The site on UPF0102 protein GX406_07690, from Microbacteriaceae, poses a mixed chemical problem. Nonpolar side chains on a helix and a neighbouring strand lie among arginines, glutamates and histidines, so a binder meets both water-avoiding surface and groups that are costly to bury unpaired. Every structure and binding outcome here comes from computation, with nothing measured.

Target sequence: MDGFSQCAGNPRCRLSSGELGQAGEQLAADHLASQGFRILARNWRSSRGEIDIVAASGQTVVFAEVKTRRSLRAGIPLEAITVAKLARIRHLAAEWLAATGTHSEEIRVDVYAIVHEHPTTRLQHIQAVG

Starting minibinder, 71 residues: MSEEEEERSREIIRRYRRRFGEGYPIIIIEYRDRRSGRLVVEIIFEDSGERAVFYFRNERSARRVVRFFLQ

Structure prediction before any mutation:
Amino acid sequence: MDGFSQCAGNPRCRLSSGELGQAGEQLAADHLASQGFRILARNWRSSRGEIDIVAASGQTVVFAEVKTRRSLRAGIPLEAITVAKLARIRHLAAEWLAATGTHSEEIRVDVYAIVHEHPTTRLQHIQAVG
Amino acid sequence: MSEEEEERSREIIRRYRRRFGEGYPIIIIEYRDRRSGRLVVEIIFEDSGERAVFYFRNERSARRVVRFFLQ
Repeated sequence: MDGFSQCAGNPRCRLSSGELGQAGEQLAADHLASQGFRILARNWRSSRGEIDIVAASGQTVVFAEVKTRRSLRAGIPLEAITVAKLARIRHLAAEWLAATGTHSEEIRVDVYAIVHEHPTTRLQHIQAVG
Repeated sequence: MSEEEEERSREIIRRYRRRFGEGYPIIIIEYRDRRSGRLVVEIIFEDSGERAVFYFRNERSARRVVRFFLQ
């Protein structure tokens, strides 16, 4: 957990919102790699939005959305993804595949829900949300 | 080979037109290339003409990719 460790041993140290998001994204990328996926892209943008992580293993390409928060709070679950966001990610997936010429036989969208409440970090990987 | 000749070499299996949100529609075409016998799925962006092309050994795999984009 390299990105989160910069505050290790200092309970008063807090990551900025950007540092928190970057650390969460790195943790998600590391988790995908540990599952045998190669990371093909991070923070890929088009006129229609951004894909946090693109990863592949064999003939499967995964488009991963990473959500990172400081605490578990009542309200909208961290892992939730709206129908509109999912549709946008599917469009972005098509754009990325067209731009790179990457071949695949299975395409899915995954969500990483990460909560960092110093000193602990919890990660939930939700596969194939769409 | 001209675009007309390539299109004539294709056996169209399925064709869909789908809009995601407020963007331009995409065309999803599943076809068999008569020259190679390969099963192909193309995703075509109407606004730019860009294409994502997928090649398959079987219809089940092709349907999975088509289904992802039709959801």

Initially, binder F20, F45, A52, F54, V65, F68 and F69 cover the target helix from A87 to A98 and the strand around I107, while binder D47 pairs with target R48. Each variant mutates the incumbent, the best binder so far.

## Variant 1

G21P+E22D scores above the starting design and becomes the incumbent. Neither loop position had a steady contact. P21 still has none, but the shorter acid D22 forms a salt bridge with target R88, and binder Y24 gains contacts with target R48 and H91. Proline may help by stiffening the loop, though the two contributions cannot be separated.

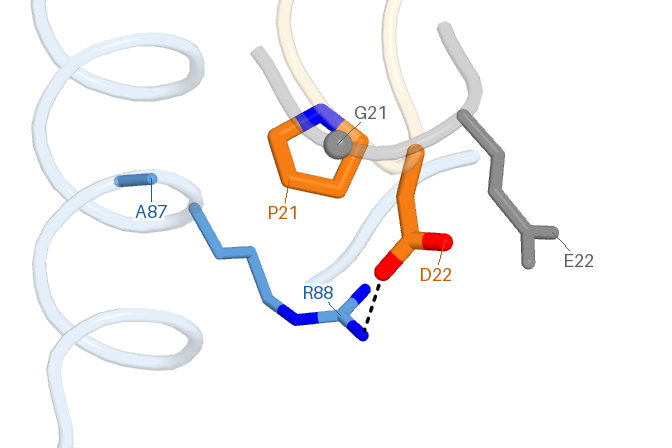
G21P+E22D near target A87 and R88, with old side chains gray, new ones orange and target residues blue. In every panel, a dashed line is a polar contact in that particular model; the text goes by what most predictions agree on, which may be fewer bonds.

## Variant 2

With I43A+F45Y, predicted affinity falls sharply. In the incumbent's third strand, I43 grazes target A94, and F45 lies against target H91, A94 and E95. The variant cannot be placed reliably, so a cavity left by alanine or a poorly accommodated hydroxyl remains conjecture.

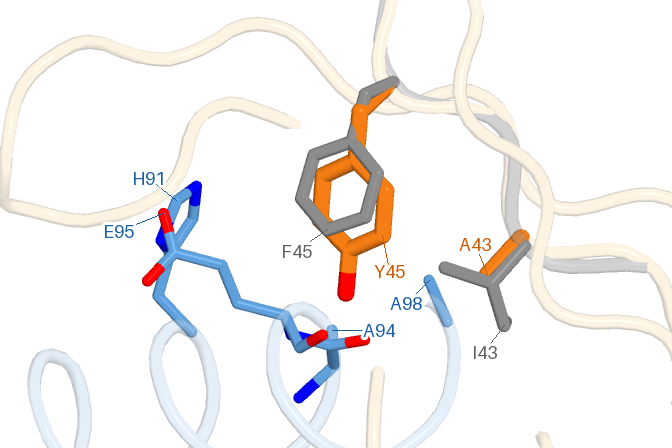
I43A+F45Y laid onto the earlier pose, beside target H91, A94, E95 and A98.

## Variant 3

Y24E+F54Y is predicted to diminish binding. Loop residue 24 keeps its backbone hydrogen bond to target H91 but lets go of target R48. In the fourth strand, ring 54 retains target L97 while trading I107 for H103. New contacts from binder D22 and R64 apparently do not compensate.

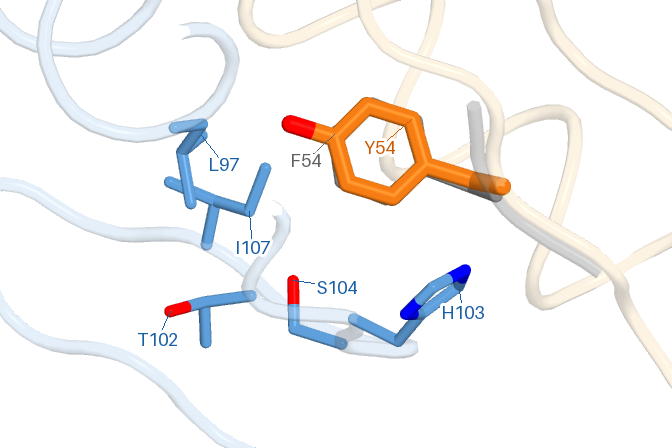
F54Y with target L97, H103 and I107.

## Variant 4

P21L+Y55S scores below the incumbent. Leucine reaches target A87, but serine loses the backbone hydrogen bond from strand position 55 to target H103. Binder D22 trades its R88 salt bridge for a hydrogen bond to target H91, and binder Y24 loses its own bond to H91, suggesting a rearranged loop.

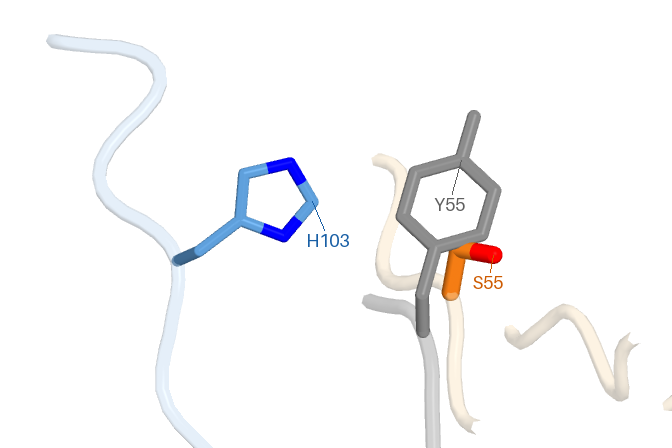
Y55S beside target H103.

## Variant 5

R18L+V53F is far less likely to bind, by the model. The original strand residues only brush target A87 and H103, respectively, and the variant has no dependable placement. The contacts do not explain so large a loss.

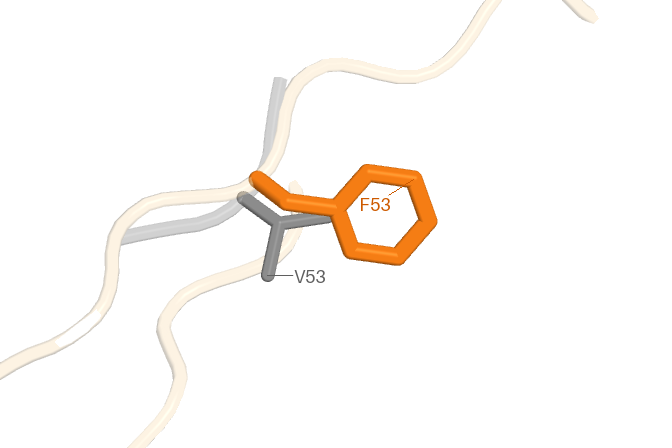
V53F, with no target residue near enough to draw.

## Variant 6

For V65L+Q71E, predicted binding is greatly reduced. In the incumbent, V65 on the second helix rests against target E105 and I107, and terminal Q71 hydrogen-bonds to target R90. Glutamate might seem a natural partner for that arginine, but no trustworthy complex emerges, and either mutation could be responsible.

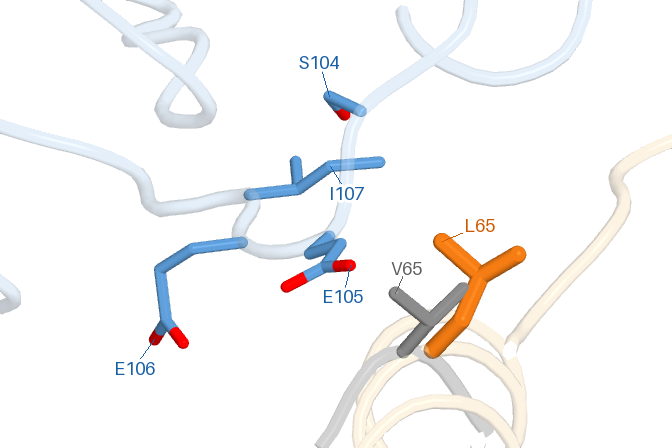
V65L near target S104, E105, E106 and I107.

## Variant 7

F54N+V65F scores far above the incumbent and replaces it. Strand position 54 gives up packing against target L97 and I107 to hydrogen-bond with the backbone of target S104. F65 now covers both nonpolar residues from the helix, where valine touched E105 and I107. The mutations plausibly cooperate, with one ring replacing the other and the amide satisfying exposed backbone. Binder R57 and R64 gain salt bridges to target E105 and E106, although binder F20 and Y24 lose contacts.

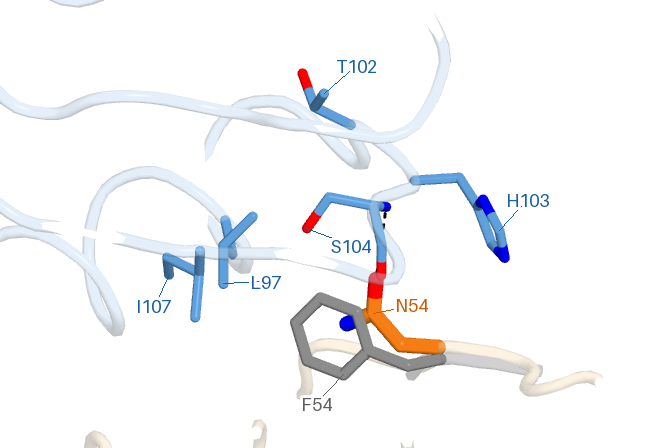
F54N among target L97, S104 and I107.

## Variant 8

Predicted affinity rises with Y24A+I26L, and both mutations are carried forward. Y24 had been only skimming target H91, whereas A24 restores the backbone hydrogen bond. On the second strand, L26 meets target H91 and A94, where isoleucine had no lasting contact. Leucine's different branching may suit this helix face. Binder F20 returns to target A87, while some other packing is lost.

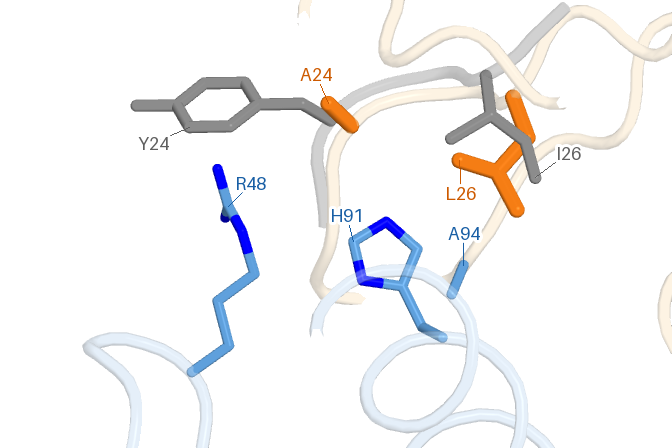
Y24A+I26L with target R48, H91 and A94.

## Variant 9

F20M+R57K is predicted to diminish binding severely. In the binder's loops, methionine keeps target H91 but loses A87, and lysine fails to maintain the salt bridge to target E105. The backbone bond from binder A24 also disappears. Although charge and nonpolar character are conserved, the ring's breadth or arginine's reach may matter.

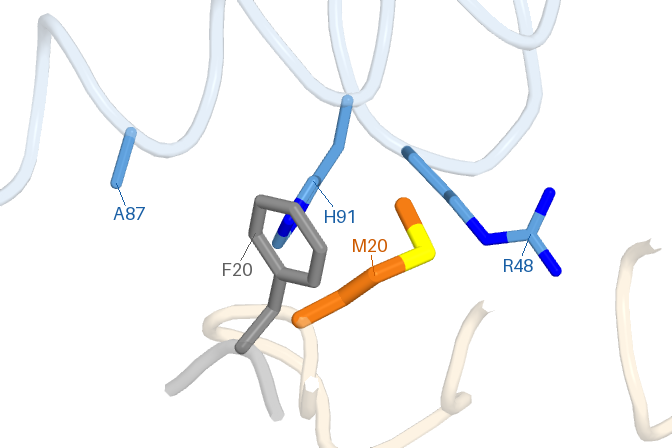
F20M near target R48, A87 and H91.

## Variant 10

F45I+S61K is less likely to bind, by the model. Isoleucine keeps target E95 but loses H91 and A94. On the second helix, K61 turns a slight touch of target E105 into a salt bridge. Meanwhile, binder D22 switches from target R88 to target R48, and binder F20 and A24 lose contacts, so disturbance elsewhere may outweigh the new charge pair.

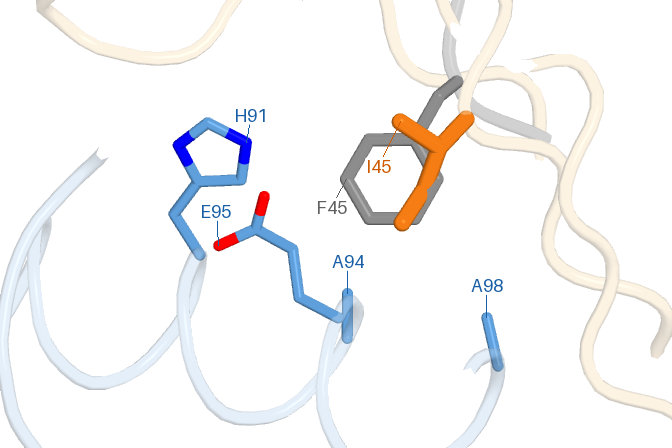
F45I facing target H91, A94, E95 and A98.

## Variant 11

Predicted binding is reduced by F20Y+D47R. Tyrosine retains target A87 and H91 and adds R90, but the charge reversal in the loop at 47 removes the salt bridge to target R48. Repulsion between the arginines is a plausible cause. Binder A24, L26 and F45 also lose contacts along the target helix.

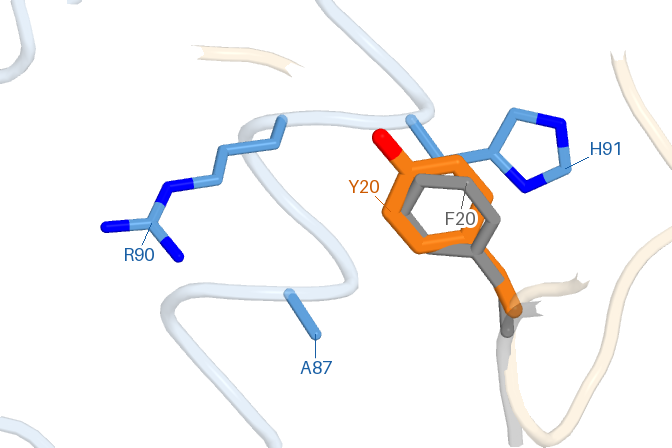
F20Y beside target A87, R90 and H91.

## Variant 12

I43V+F56P leaves predicted binding essentially unchanged, and the incumbent stays. Valine grazes target A94 as isoleucine did. Proline gives up most of the fourth-strand ring's contact with target E105, and the backbone bond to target H103 passes from binder Y55 to V53. The F56 ring appears dispensable.

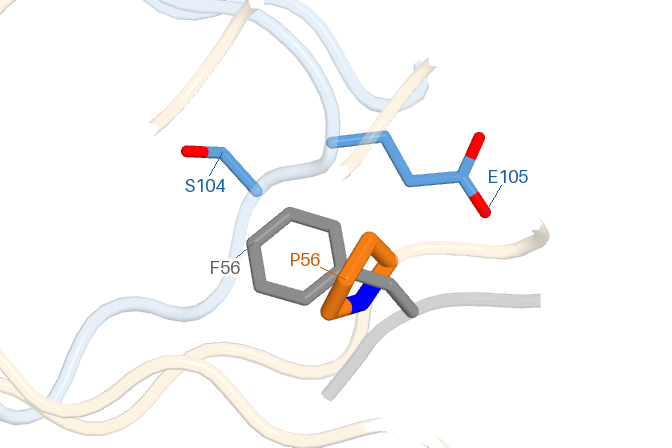
F56P near target S104 and E105.

## Variant 13

F45I+F56P scores about level with the incumbent and is not adopted. Position 45 again loses target H91 and A94, and position 56 loosens from target E105, with no changes elsewhere. This tolerance suggests that the loss in variant 10 involves S61K, alone or in combination.

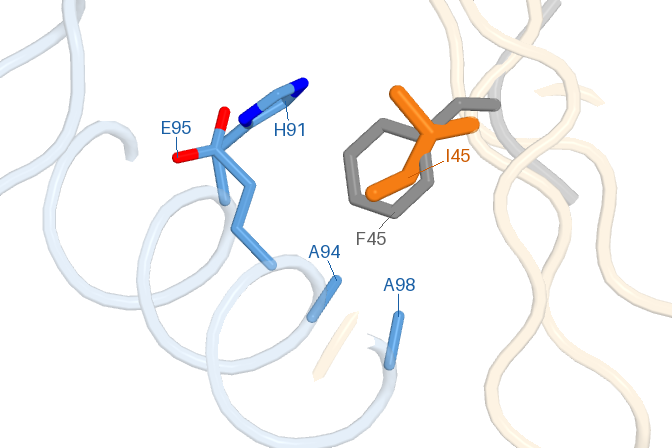
F45I with target H91, A94, E95 and A98.

## Variant 14

Predicted affinity falls steeply with F69E+Q71I. In the incumbent, helical F69 nestles among target R90, A93, A94 and I107, while Q71 hydrogen-bonds to R90. The variant's position is uncertain, but a charge in this largely nonpolar patch and the loss of glutamine's amide could both be costly.

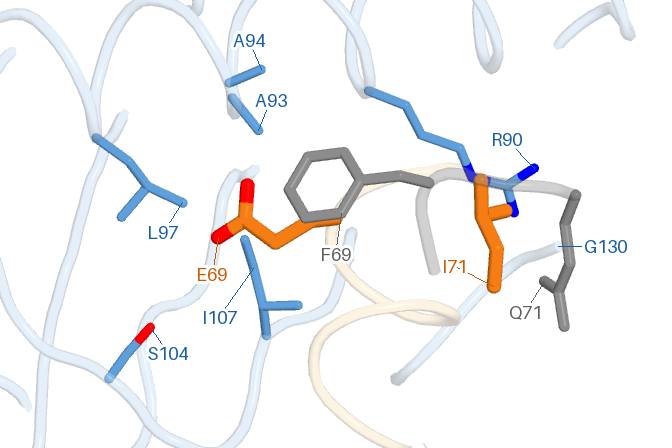
F69E+Q71I laid onto the earlier pose, near target R90, A93, A94 and I107.

## Variant 15

A52Y+F65N scores far below the incumbent. Strand residue 52 still contacts target L97 and A98, but N65 loses L97 and scarcely reaches I107. Uncovering that nonpolar pair is a likely cost. Tyrosine's bulk may also shift the binder, whose D22 salt bridge and A24 backbone bond are lost.

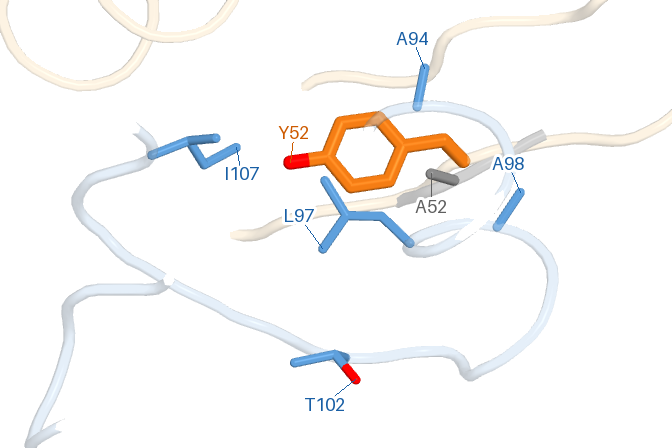
A52Y among target A94, L97, A98 and I107.

## Variant 16

With F20Y+F45I, predicted binding is about the same, so the incumbent is retained. Y20 covers target A87 and H91 as phenylalanine does, and I45 keeps only target E95. Tyrosine's acceptability here points toward D47R as the liability in variant 11.

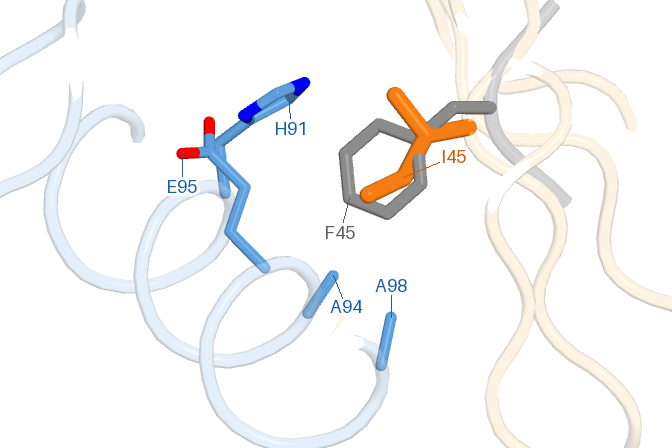
F45I alongside target H91, A94, E95 and A98.

## Variant 17

D47W+F69W is much less likely to bind, by the model. It removes the acid paired with target R48 and enlarges the ring seated against target R90, A93, A94 and I107. Lost attraction and crowding are both plausible, but there is no credible modelled complex to distinguish them.

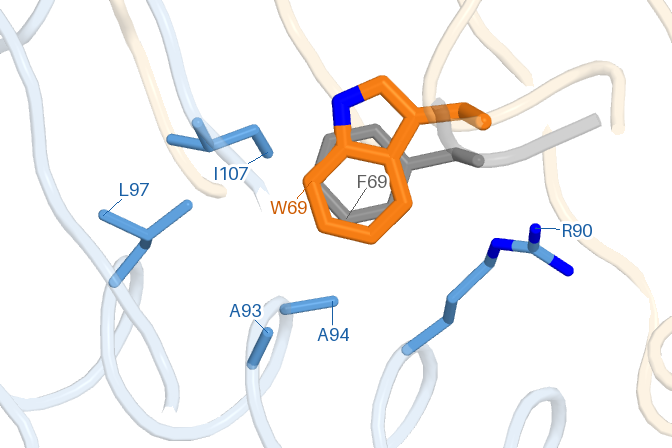
F69W near target R90, A93, A94 and I107.

## Final design and site preferences

The best design carries G21P+E22D+Y24A+I26L+F54N+V65F, from variants 1, 7 and 8. It scores far above the start and has a confidently predicted interface.

Final sequence: MSEEEEERSREIIRRYRRRFPDGAPLIIIEYRDRRSGRLVVEIIFEDSGERAVNYFRNERSARRFVRFFLQ

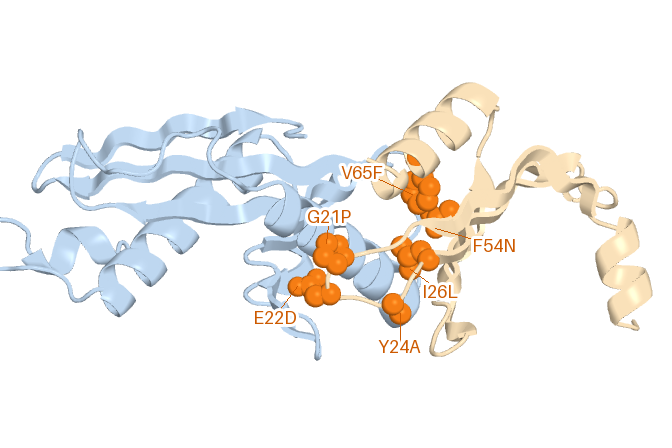
The final complex, with the target pale blue, the binder pale orange and side chains that differ from the start as orange spheres.

The predictions favor a nonpolar centre, with binder F65 over target L97 and I107, F69 against A93 and A94, and the never-mutated F68 spanning the target's helix and strand. Along the target helix, they favor an aromatic ring at binder position 20, and L26 together with A24. Small A52 sits against target L97 and A98.

Around this centre, they favor matched polar groups: binder D22 and D47 facing target R88 and R48, binder R57 and R64 facing target E105 and E106, and the amides N54 and Q71 meeting the target's S104 backbone and R90. Positions 45 and 56 can give up their rings in some combinations.

Because mutations come in pairs, the features to avoid are inferences. The predictions disfavor combinations that put polar residues at binder 65 or 69, add bulk at 52 or 69, remove the acid at 47, or replace F20 and R57 with methionine and lysine.